Mutating a nanobody against a Pedobacter HPt domain-containing protein

The target was an HPt domain-containing protein from Pedobacter: MPQPNSYTAPEYEYIDLSYIETLSNGDLAFEKEIVEIFIDQILEDLHLLNTNFNEGNFNQLKQSAHYMLPSISILGLENKLKTELEALDTLDAPYKILKKHVHTITMVCQKARKEAISLVHTL

The starting nanobody, numbered sequentially along its chain, was: QLQLQESGPGLVKPSETLSLTCTVSGGSVSSSRNLWSWIRQPPGKGLEWIGHIFGGRATNYNPSLKNRVTISVDTSKNQFSLKLSSVTAADTAVYYCARRVFGFVPSESRGQGTLVTVSS

Co-folded model of the target and the binder:
């Protein structure tokens, strides 16, 4: 007989569920709640990131990027955003490069959030 | 620096509820991004995961203990707690609280542990 675990969820382009599944040990209600936390938190994180960048508050920008790391990590986005987040954490790049990084973080996280919303409807 | 300290009675009678508190200093228990855990080590055995709470609300428990375990957060005291009901001698162990932070380099902080003996 086939194992229930042999069934796969739809593939996602941005989010990776491997880490969440390790934490949950098969508890789908726990997984759903974690994804819901991400959906809510990432909007606030992105708003703060972009506000601090646009206002030139670079120390606060660094803090904003740092605060996003758990959300980024729990759905496996760090592999896509490591360069960008490290650049913001060190503030070691020209303004034009930092702007590109903030744009990339914003776009990837928005796409990931859209996927996360779709995922919650299947759980 | 983040520090975790377990507290609670060292002796609990069979059938009663074991209640432990982890006091957090150098950080906030209310952070929506931390995984707060309870772990135990029975005498002569390996570590056994009891459960954790994420985001102050999402709980996940060891299936073998699930019906007897509650983990909760008290933001006003900067603490999180373990309640384990209907204890037996098999629940005698050193109990640890822990915090995991997710990031580029994941980190874990753990308390020194507290021995709880279940005995008449």
């Amino acid at each position: 007989m086939p194992q229930p675990n042999s069934y796969t969820a739809p593939e996602y382009e941005y989010i990776d569920l491997s880490y969440i599944e390790t934490l949950s040990n098969g508890d789908l209600a726990f997984e759903k709640e974690i994804v819901e936390i991400f959906i809510d938190q990432i909007l606030e994180d992105l708003h703060l990131l972009n506000t601090n960048f646009n206002e030139g508050n670079f120390n606060q920008l660094k803090q904003s990027a740092h605060y996003m790391l758990p959300s980024i990590s729990i759905l496996g986005l760090e592999n896509k955003l490591k360069t960008e987040l490290e650049a913001l954490d060190t503030l070691d790049a020209p303004y034009k490069i930092l702007k590109k990084h903030v744009h990339t973080i914003t776009m990837v996280c928005q796409k990931a959030r859209k996927e996360a919303i779709s995922l919650v409807h299947t759980l | 620096q983040l520090q975790l300290q377990e507290s609670g009675p060292g002796l609990v009678k069979p059938s009663e509820t074991l209640s432990l508190t982890c006091t957090v200093s150098g950080g906030s228990v209310s952070s929506s991004r931390n995984l707060w855990s309870w772990i135990r080590q029975p005498p002569g055995k390996g570590l056994e995961w009891i459960g954790h709470i994420f985001g102050g609300r999402a709980t996940n428990y060891n299936p073998s203990l699930k019906n007897r375990v509650t983990i909760s957060v008290d933001t006003s005291k900067n603490q999180f707690s373990l309640k384990l009901s209907s204890v037996t001698a098999a629940d005698t162990a050193v109990y640890y609280c822990a915090r995991r932070v997710f990031g580029f380099v994941p980190s874990e902080s753990r308390g020194q542990g507290t021995l709880v003996t279940v005995s008449s």

All structures and binding effects here were computed rather than measured.

The first candidate carried p.Phe54Leu and p.Gly55Ala in CDR2 and p.Phe104Glu in CDR3, and its predicted binding showed a loss relative to the starting design. Binder Phe54 had rested against target Phe30, Ile34, Ile37 and Ile74, and binder Phe104 against target Leu69, Glu78, Lys82 and Leu85. The variant could not be placed reliably, but removing both rings and putting a charge near the leucines probably cost hydrophobic packing.

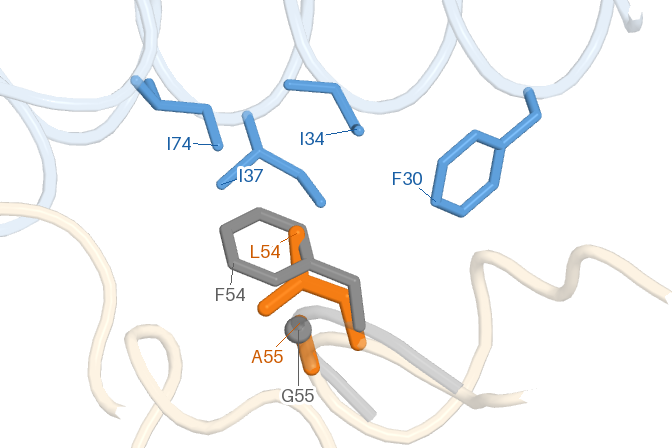
Mutations p.Phe54Leu and p.Gly55Ala are overlaid on the earlier pose, with old side chains gray, new ones orange, and target Phe30, Ile34, Ile37 and Ile74 blue. Here and below, any dashes link polar atoms that lie close in one sampled model; the text counts only contacts that most of the models share.

Here is what p.Arg57Phe with p.Phe104Tyr did to the binder: it lowered predicted affinity. Binder Arg57, in CDR2, had lain against target Ile37. No dependable pose emerged, so either the rigid ring replacing that flexible side chain or the added hydroxyl at position 104 could have been responsible.

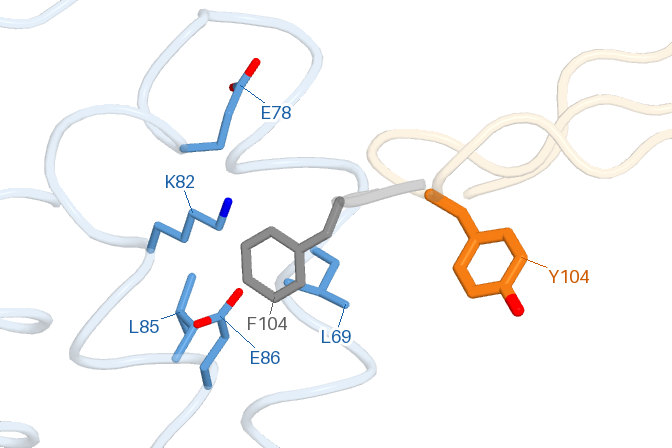
Mutation p.Phe104Tyr is overlaid on the earlier pose beside target Leu69, Glu78, Lys82 and Leu85.

The candidate with p.Leu35His and p.Asn60His was assessed next, and its modelled binding was far weaker than that of the running best. Binder Asn60 had hydrogen-bonded to the backbone of target Leu23 and Ser24, while binder Leu35 had only grazed that leucine. The new pose was uncertain, but backbone hydrogen bonds demand precise geometry, which a bulkier histidine may have missed.

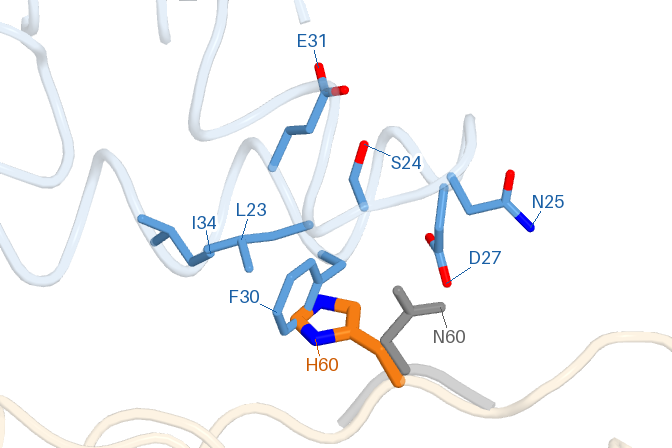
Mutation p.Asn60His is overlaid on the earlier pose near target Leu23, Ser24 and Phe30.

The variant with p.Ser32Thr, p.His52Leu and p.Phe54Tyr was predicted to bind better and became the running best. In CDR1, Thr32 kept the hydrogen bond to target Gln41. In CDR2, Leu52 offered target Phe30 a more hydrophobic partner than histidine, while binder Tyr54 left that ring but stayed against target Ile34, Ile37 and Ile74. Binder Phe102 traded target Leu23 for Ser73, and binder Phe104 lost target Glu78. A better nonpolar match may have helped, although no single mutation could be credited.

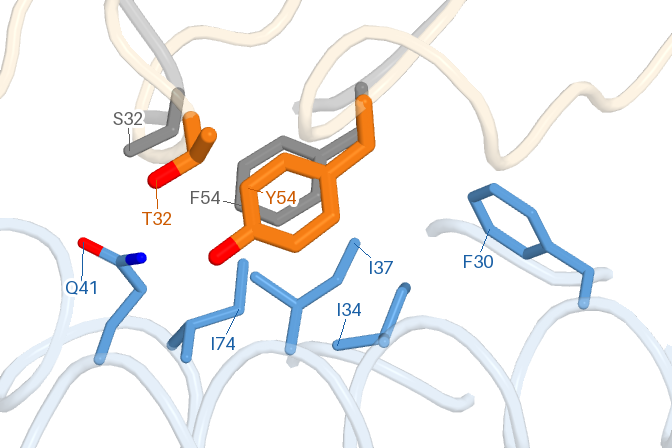
Mutations p.Phe54Tyr and p.Ser32Thr appear with target Phe30, Ile34, Ile37, Gln41 and Ile74.

For p.Tyr54Met with p.Phe102Thr, the computed verdict was worsened binding. Binder Met54 kept target Ile34 and Ile74 but lost Ile37. In CDR3, Phe102 had spanned target Tyr19, Pro70 and Ser73, whereas threonine reached only target Ile74. Both replacements probably covered the helical surface less fully than the rings had.

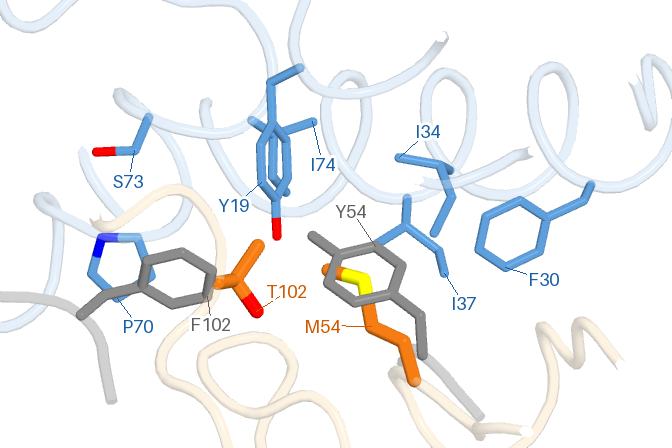
Mutations p.Tyr54Met and p.Phe102Thr appear with target Tyr19, Ile34, Ile37, Pro70 and Ile74.

The model said that p.Arg100Phe with p.Phe102Val, both in CDR3, greatly weakened the interface. Binder Arg100 had packed against and hydrogen-bonded to target Tyr19, which phenylalanine, lacking a donor, scarcely reached. Binder Val102 met target Tyr19, Ser73 and Ile74 but not Pro70. Losing a hydrogen bond and a ring-on-proline contact plausibly explained the drop, despite a new salt bridge from binder Arg57 to target Asp40.

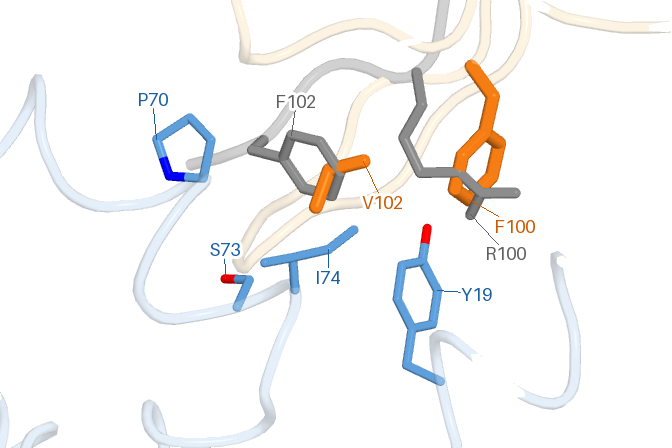
Mutations p.Phe102Val and p.Arg100Phe appear with target Tyr19, Pro70, Ser73 and Ile74.

Binding was examined for p.Arg33Val, p.Gly55Val and p.Phe102Ser together, and the prediction was a large loss relative to the running best. In CDR1, Arg33 had formed a salt bridge with target Asp45, hydrogen-bonded to target Gln41 and leaned on target Tyr67 and Pro70. The candidate had no trustworthy pose, but valine lacks arginine's charge and reach, and serine could hardly have replaced the ring of binder Phe102.

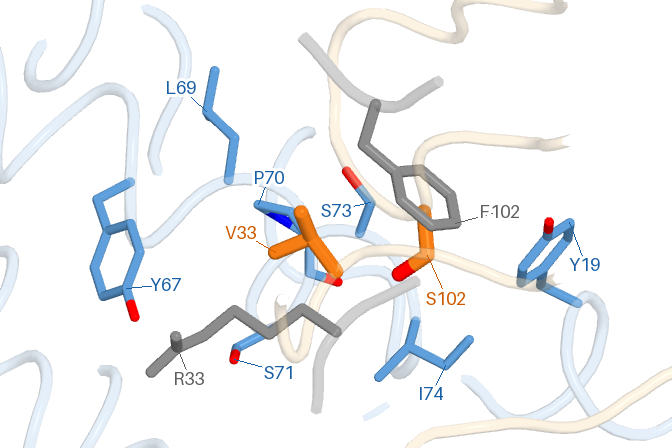
Mutations p.Arg33Val and p.Phe102Ser are overlaid on the earlier pose near target Tyr19, Tyr67 and Pro70.

What p.Gly55Ser, p.Arg57Tyr and p.Arg100Tyr did was lower expected affinity sharply. In the running best, binder Arg57 had made a salt bridge with target Glu33, and binder Arg100 a hydrogen bond with target Tyr19. Neutral tyrosines may have served neither role well, though their placement remained unresolved.

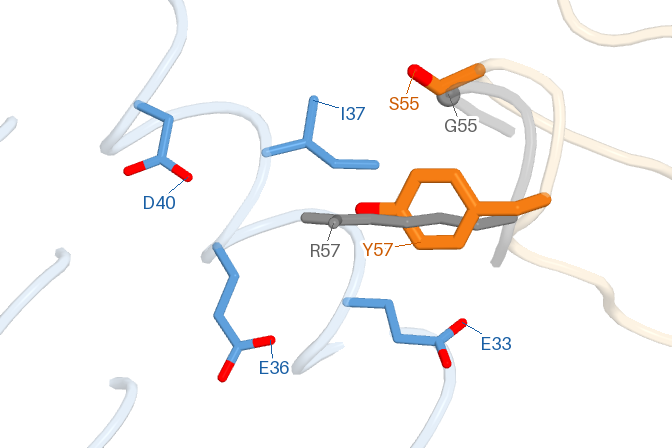
Mutations p.Arg57Tyr and p.Gly55Ser appear with target Glu33, Glu36, Ile37 and Asp40.

When p.Gly55Met with p.Arg57His was assessed, predicted binding was far weaker than that of the running best. Binder Met55 packed against target Ile37, which glycine had only brushed, and binder His57 replaced the salt bridge to target Glu33 with a hydrogen bond. Elsewhere, binder Arg33 lost its salt bridge to target Asp45 and its packing against target Gln41. The added local contact apparently could not offset these losses.

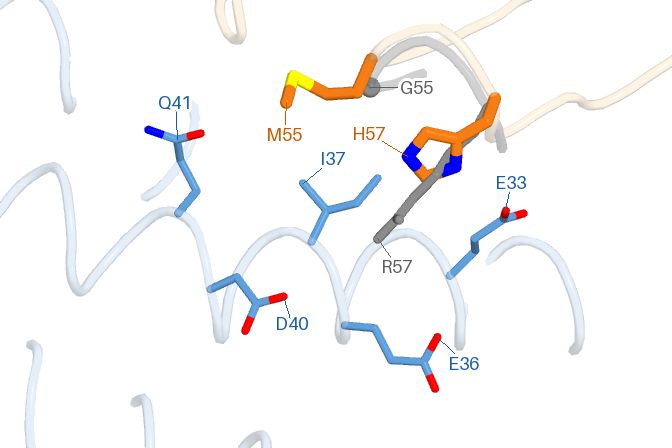
Mutations p.Arg57His and p.Gly55Met appear with target Glu33, Ile37, Asp40 and Gln41.

The variant with p.Leu35Tyr and p.Arg57Asn was computed to bind much worse. In the running best, CDR1 Leu35 had sat against target Leu23. Tyrosine may have crowded that spot, and asparagine could not form arginine's salt bridge to target Glu33, but no reliable pose was available to check either explanation.

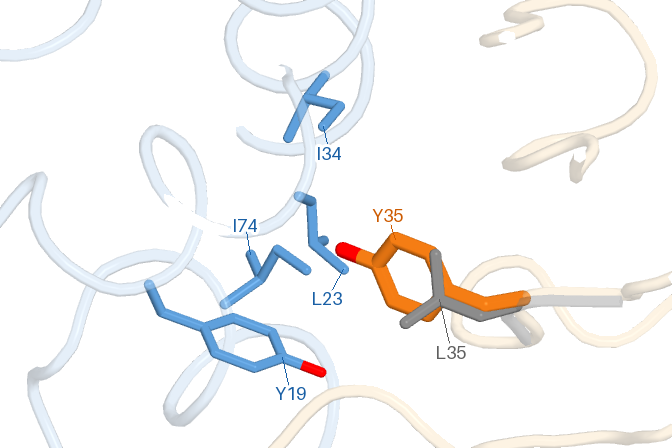
Mutation p.Leu35Tyr is overlaid on the earlier pose near target Tyr19, Leu23, Ile34 and Ile74.

The modelled verdict on p.Arg33Lys with p.Arg100Gln was greatly worsened binding. The two arginines had engaged target Gln41, Asp45 and Tyr19, and their replacements could not be positioned with confidence. Lysine retains the charge and glutamine can hydrogen-bond, but neither has the flat guanidinium group, with its several donors, that one or both sites may have needed.

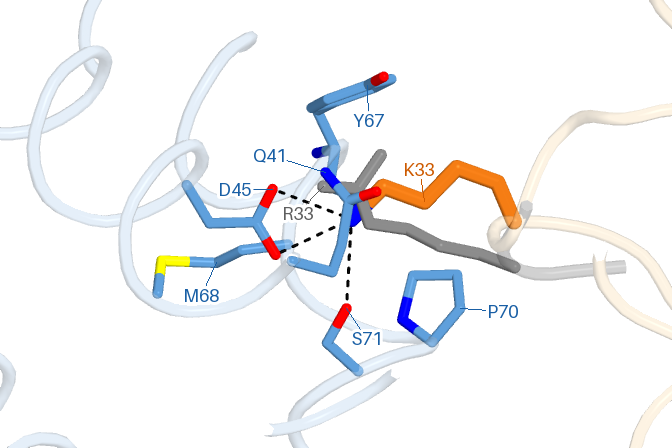
Mutation p.Arg33Lys appears with target Gln41, Asp45, Tyr67 and Pro70.

According to the model, p.Tyr54Leu with p.Phe104Glu severely weakened the interface. Binder Tyr54 had covered the target's isoleucine patch, and binder Phe104 had lain against target Leu69, Leu85, Glu86 and Asp89. The new arrangement was uncertain, but glutamate would be expected to suit neither those leucines nor the neighboring acids.

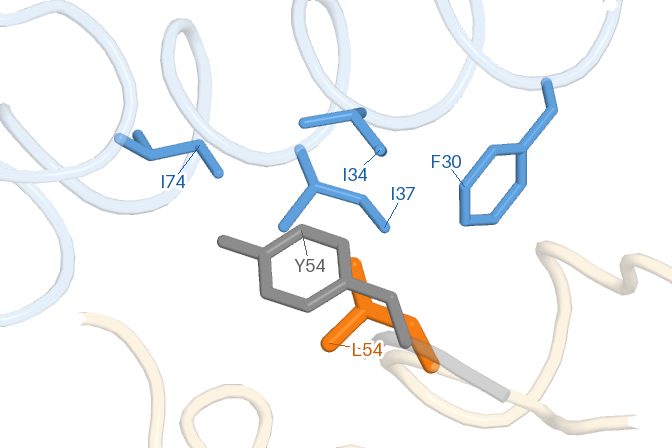
Mutation p.Tyr54Leu appears with target Phe30, Ile34, Ile37 and Ile74.

For p.Thr32Ser, p.Tyr54Phe and p.Phe104Tyr, the result was a large loss in predicted binding relative to the running best. No credible pose was found. The first two mutations restored starting residues that had already engaged target Gln41 and the isoleucine patch. Suspicion therefore fell on binder Tyr104, shared with an earlier losing candidate, although the reversions may also have undone a gain.

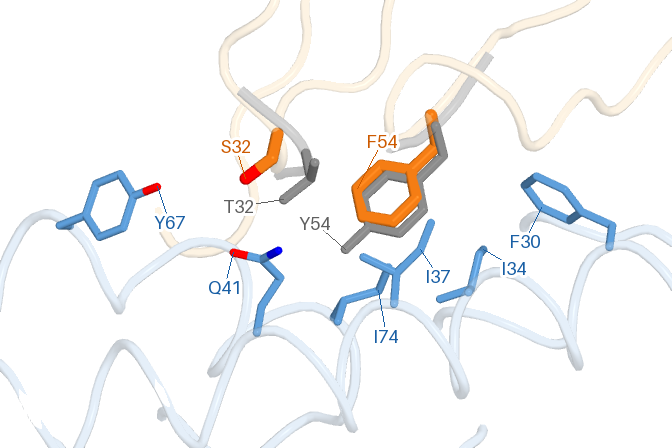
Mutations p.Tyr54Phe and p.Thr32Ser appear with target Phe30, Ile34, Ile37, Gln41 and Ile74.

Here is what p.Arg33Ile with p.Gly55Ile did: it cut modelled affinity steeply. Isoleucine could not supply the bonds that binder Arg33 had made to target Asp45 and Gln41, and a branched residue in place of glycine may have strained CDR2 near target Ile37. Without a dependable pose, both explanations remained inferences.

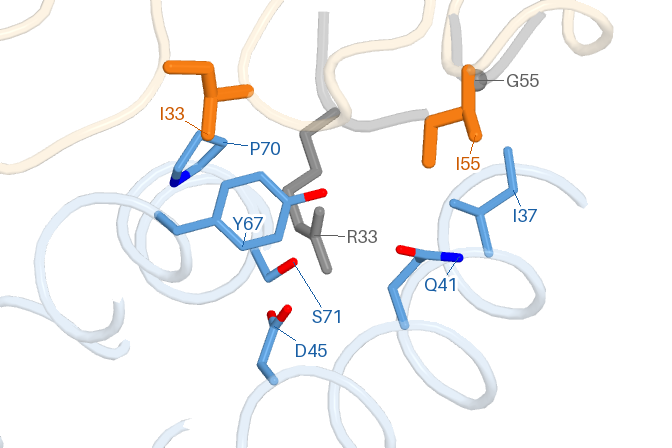
Mutations p.Arg33Ile and p.Gly55Ile are overlaid on the earlier pose near target Ile37, Gln41, Asp45 and Tyr67.

Next assessed was p.Leu35Thr with p.Leu52Ile, and its computed binding was far weaker than that of the running best. The two binder leucines had touched target Leu23 and Phe30, respectively. The candidate could not be placed reliably, but both replacements branch closer to the backbone, so shape may have mattered here as well as hydrophobicity.

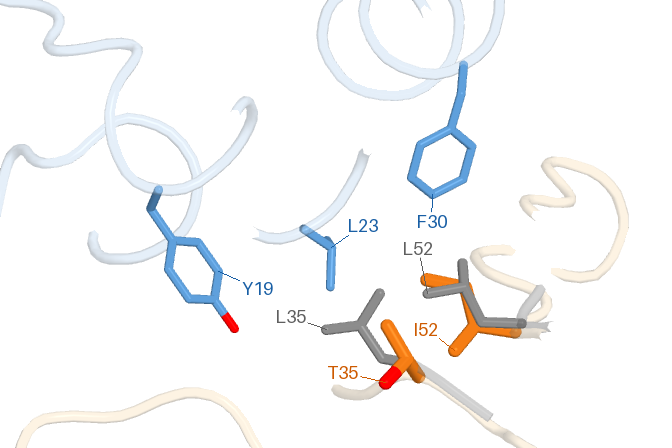
Mutations p.Leu52Ile and p.Leu35Thr appear with target Tyr19, Leu23 and Phe30.

The variant with p.Arg57Lys and p.Val105Glu was predicted to bind far better, and both mutations were carried into the running best. Binder Lys57 stayed against target Ile37 but lacked arginine's salt bridge to target Glu33, and binder Arg33 lost its packing against target Gln41. Position 105, in CDR3, had no lasting target contact before or after. The contacts did not explain the gain, but they suggested that the salt bridge at position 57 was dispensable.

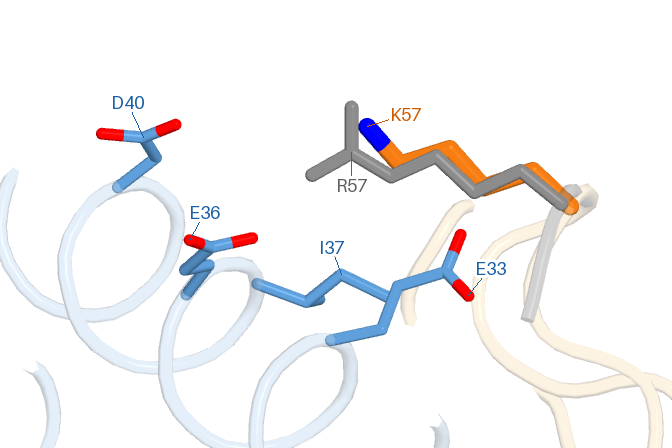
Mutation p.Arg57Lys appears with target Glu33, Glu36, Ile37 and Asp40.

For p.Ser30Thr in CDR1 with p.Ser107Tyr in CDR3, the predicted verdict was much worse binding. Neither serine had consistently touched the target, and the candidate's pose was uncertain. The contacts thus offered no explanation, though an indirect effect on loop shape was possible.

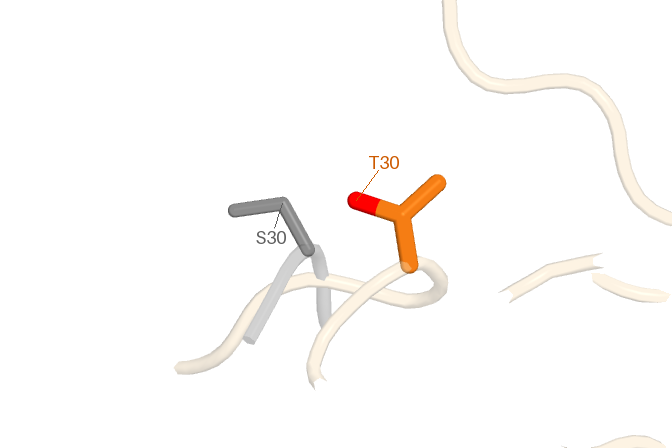
Mutation p.Ser30Thr appears with no target residue close enough to be drawn.

The model said that p.Tyr54Leu with p.Lys57Arg greatly weakened the interface. Binder Leu54 held target Ile34 and Ile37 but no longer reached Ile74, while binder Arg57 touched target Ile37 as lysine had. CDR3 also lost packing against target Tyr19, Ser73 and Glu86, although it gained target Leu69. Leucine may have been too short to span the patch, but reverting position 57 could also have contributed.

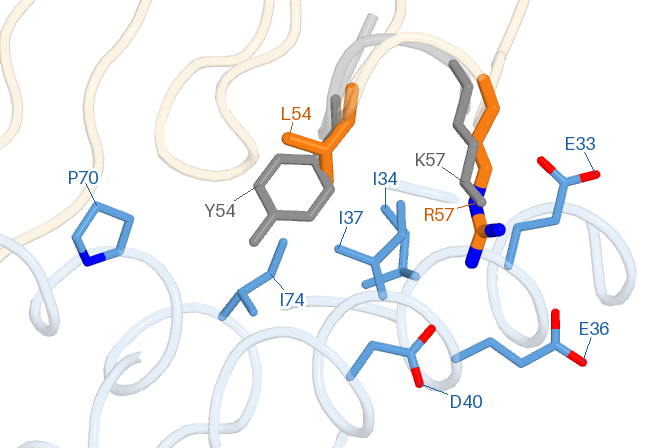
Mutations p.Tyr54Leu and p.Lys57Arg appear with target Glu33, Ile34, Ile37 and Ile74.

The overall best design carried p.Ser32Thr, p.His52Leu, p.Phe54Tyr, p.Arg57Lys and p.Val105Glu. It had a confidently modelled interface and was predicted to bind far better than the starting nanobody.

Its sequence was: QLQLQESGPGLVKPSETLSLTCTVSGGSVSSTRNLWSWIRQPPGKGLEWIGLIYGGKATNYNPSLKNRVTISVDTSKNQFSLKLSSVTAADTAVYYCARRVFGFEPSESRGQGTLVTVSS

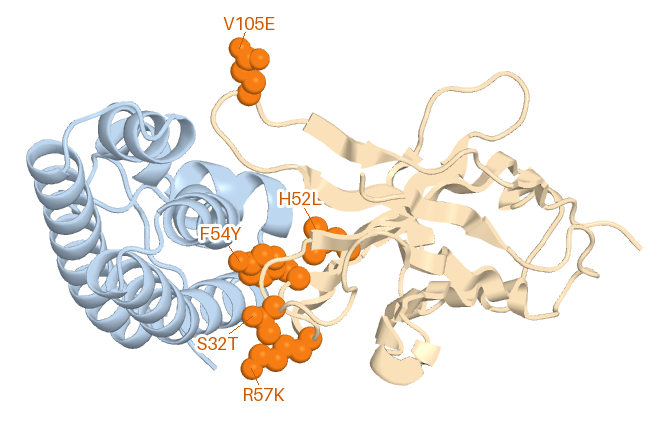
The whole final complex shows the target in pale blue and the binder in pale orange, with side chains that differ from the start as orange spheres.

Taken together, the predictions favored a binder that covered this target's nonpolar helical surfaces with rings and leucines. Binder Tyr54 spanned target Ile34, Ile37 and Ile74, binder Phe102 covered target Tyr19, Pro70, Ser73 and Ile74, and binder Phe104 lay by target Leu85 and its charged neighbors. Binder Leu35 and Leu52 fitted the patch formed by target Leu23 and Phe30.

The favored polar residues were binder Thr32 for target Gln41, binder Arg33 for target Gln41, Asp45 and Tyr67, binder Asn60 for the backbone of target Leu23 and Ser24, and binder Arg100 for target Tyr19. Binder Lys57 and Glu105 were favored as a pair, for unclear reasons.

The predictions went against candidates that removed the binder's rings at positions 54 or 102, put an acid or hydroxyl at 104, replaced Arg33, Leu35, Asn60 or Arg100, enlarged Gly55, or gave up the positive charge at 57. Because every candidate combined mutations, these preferences described combinations more securely than any single residue.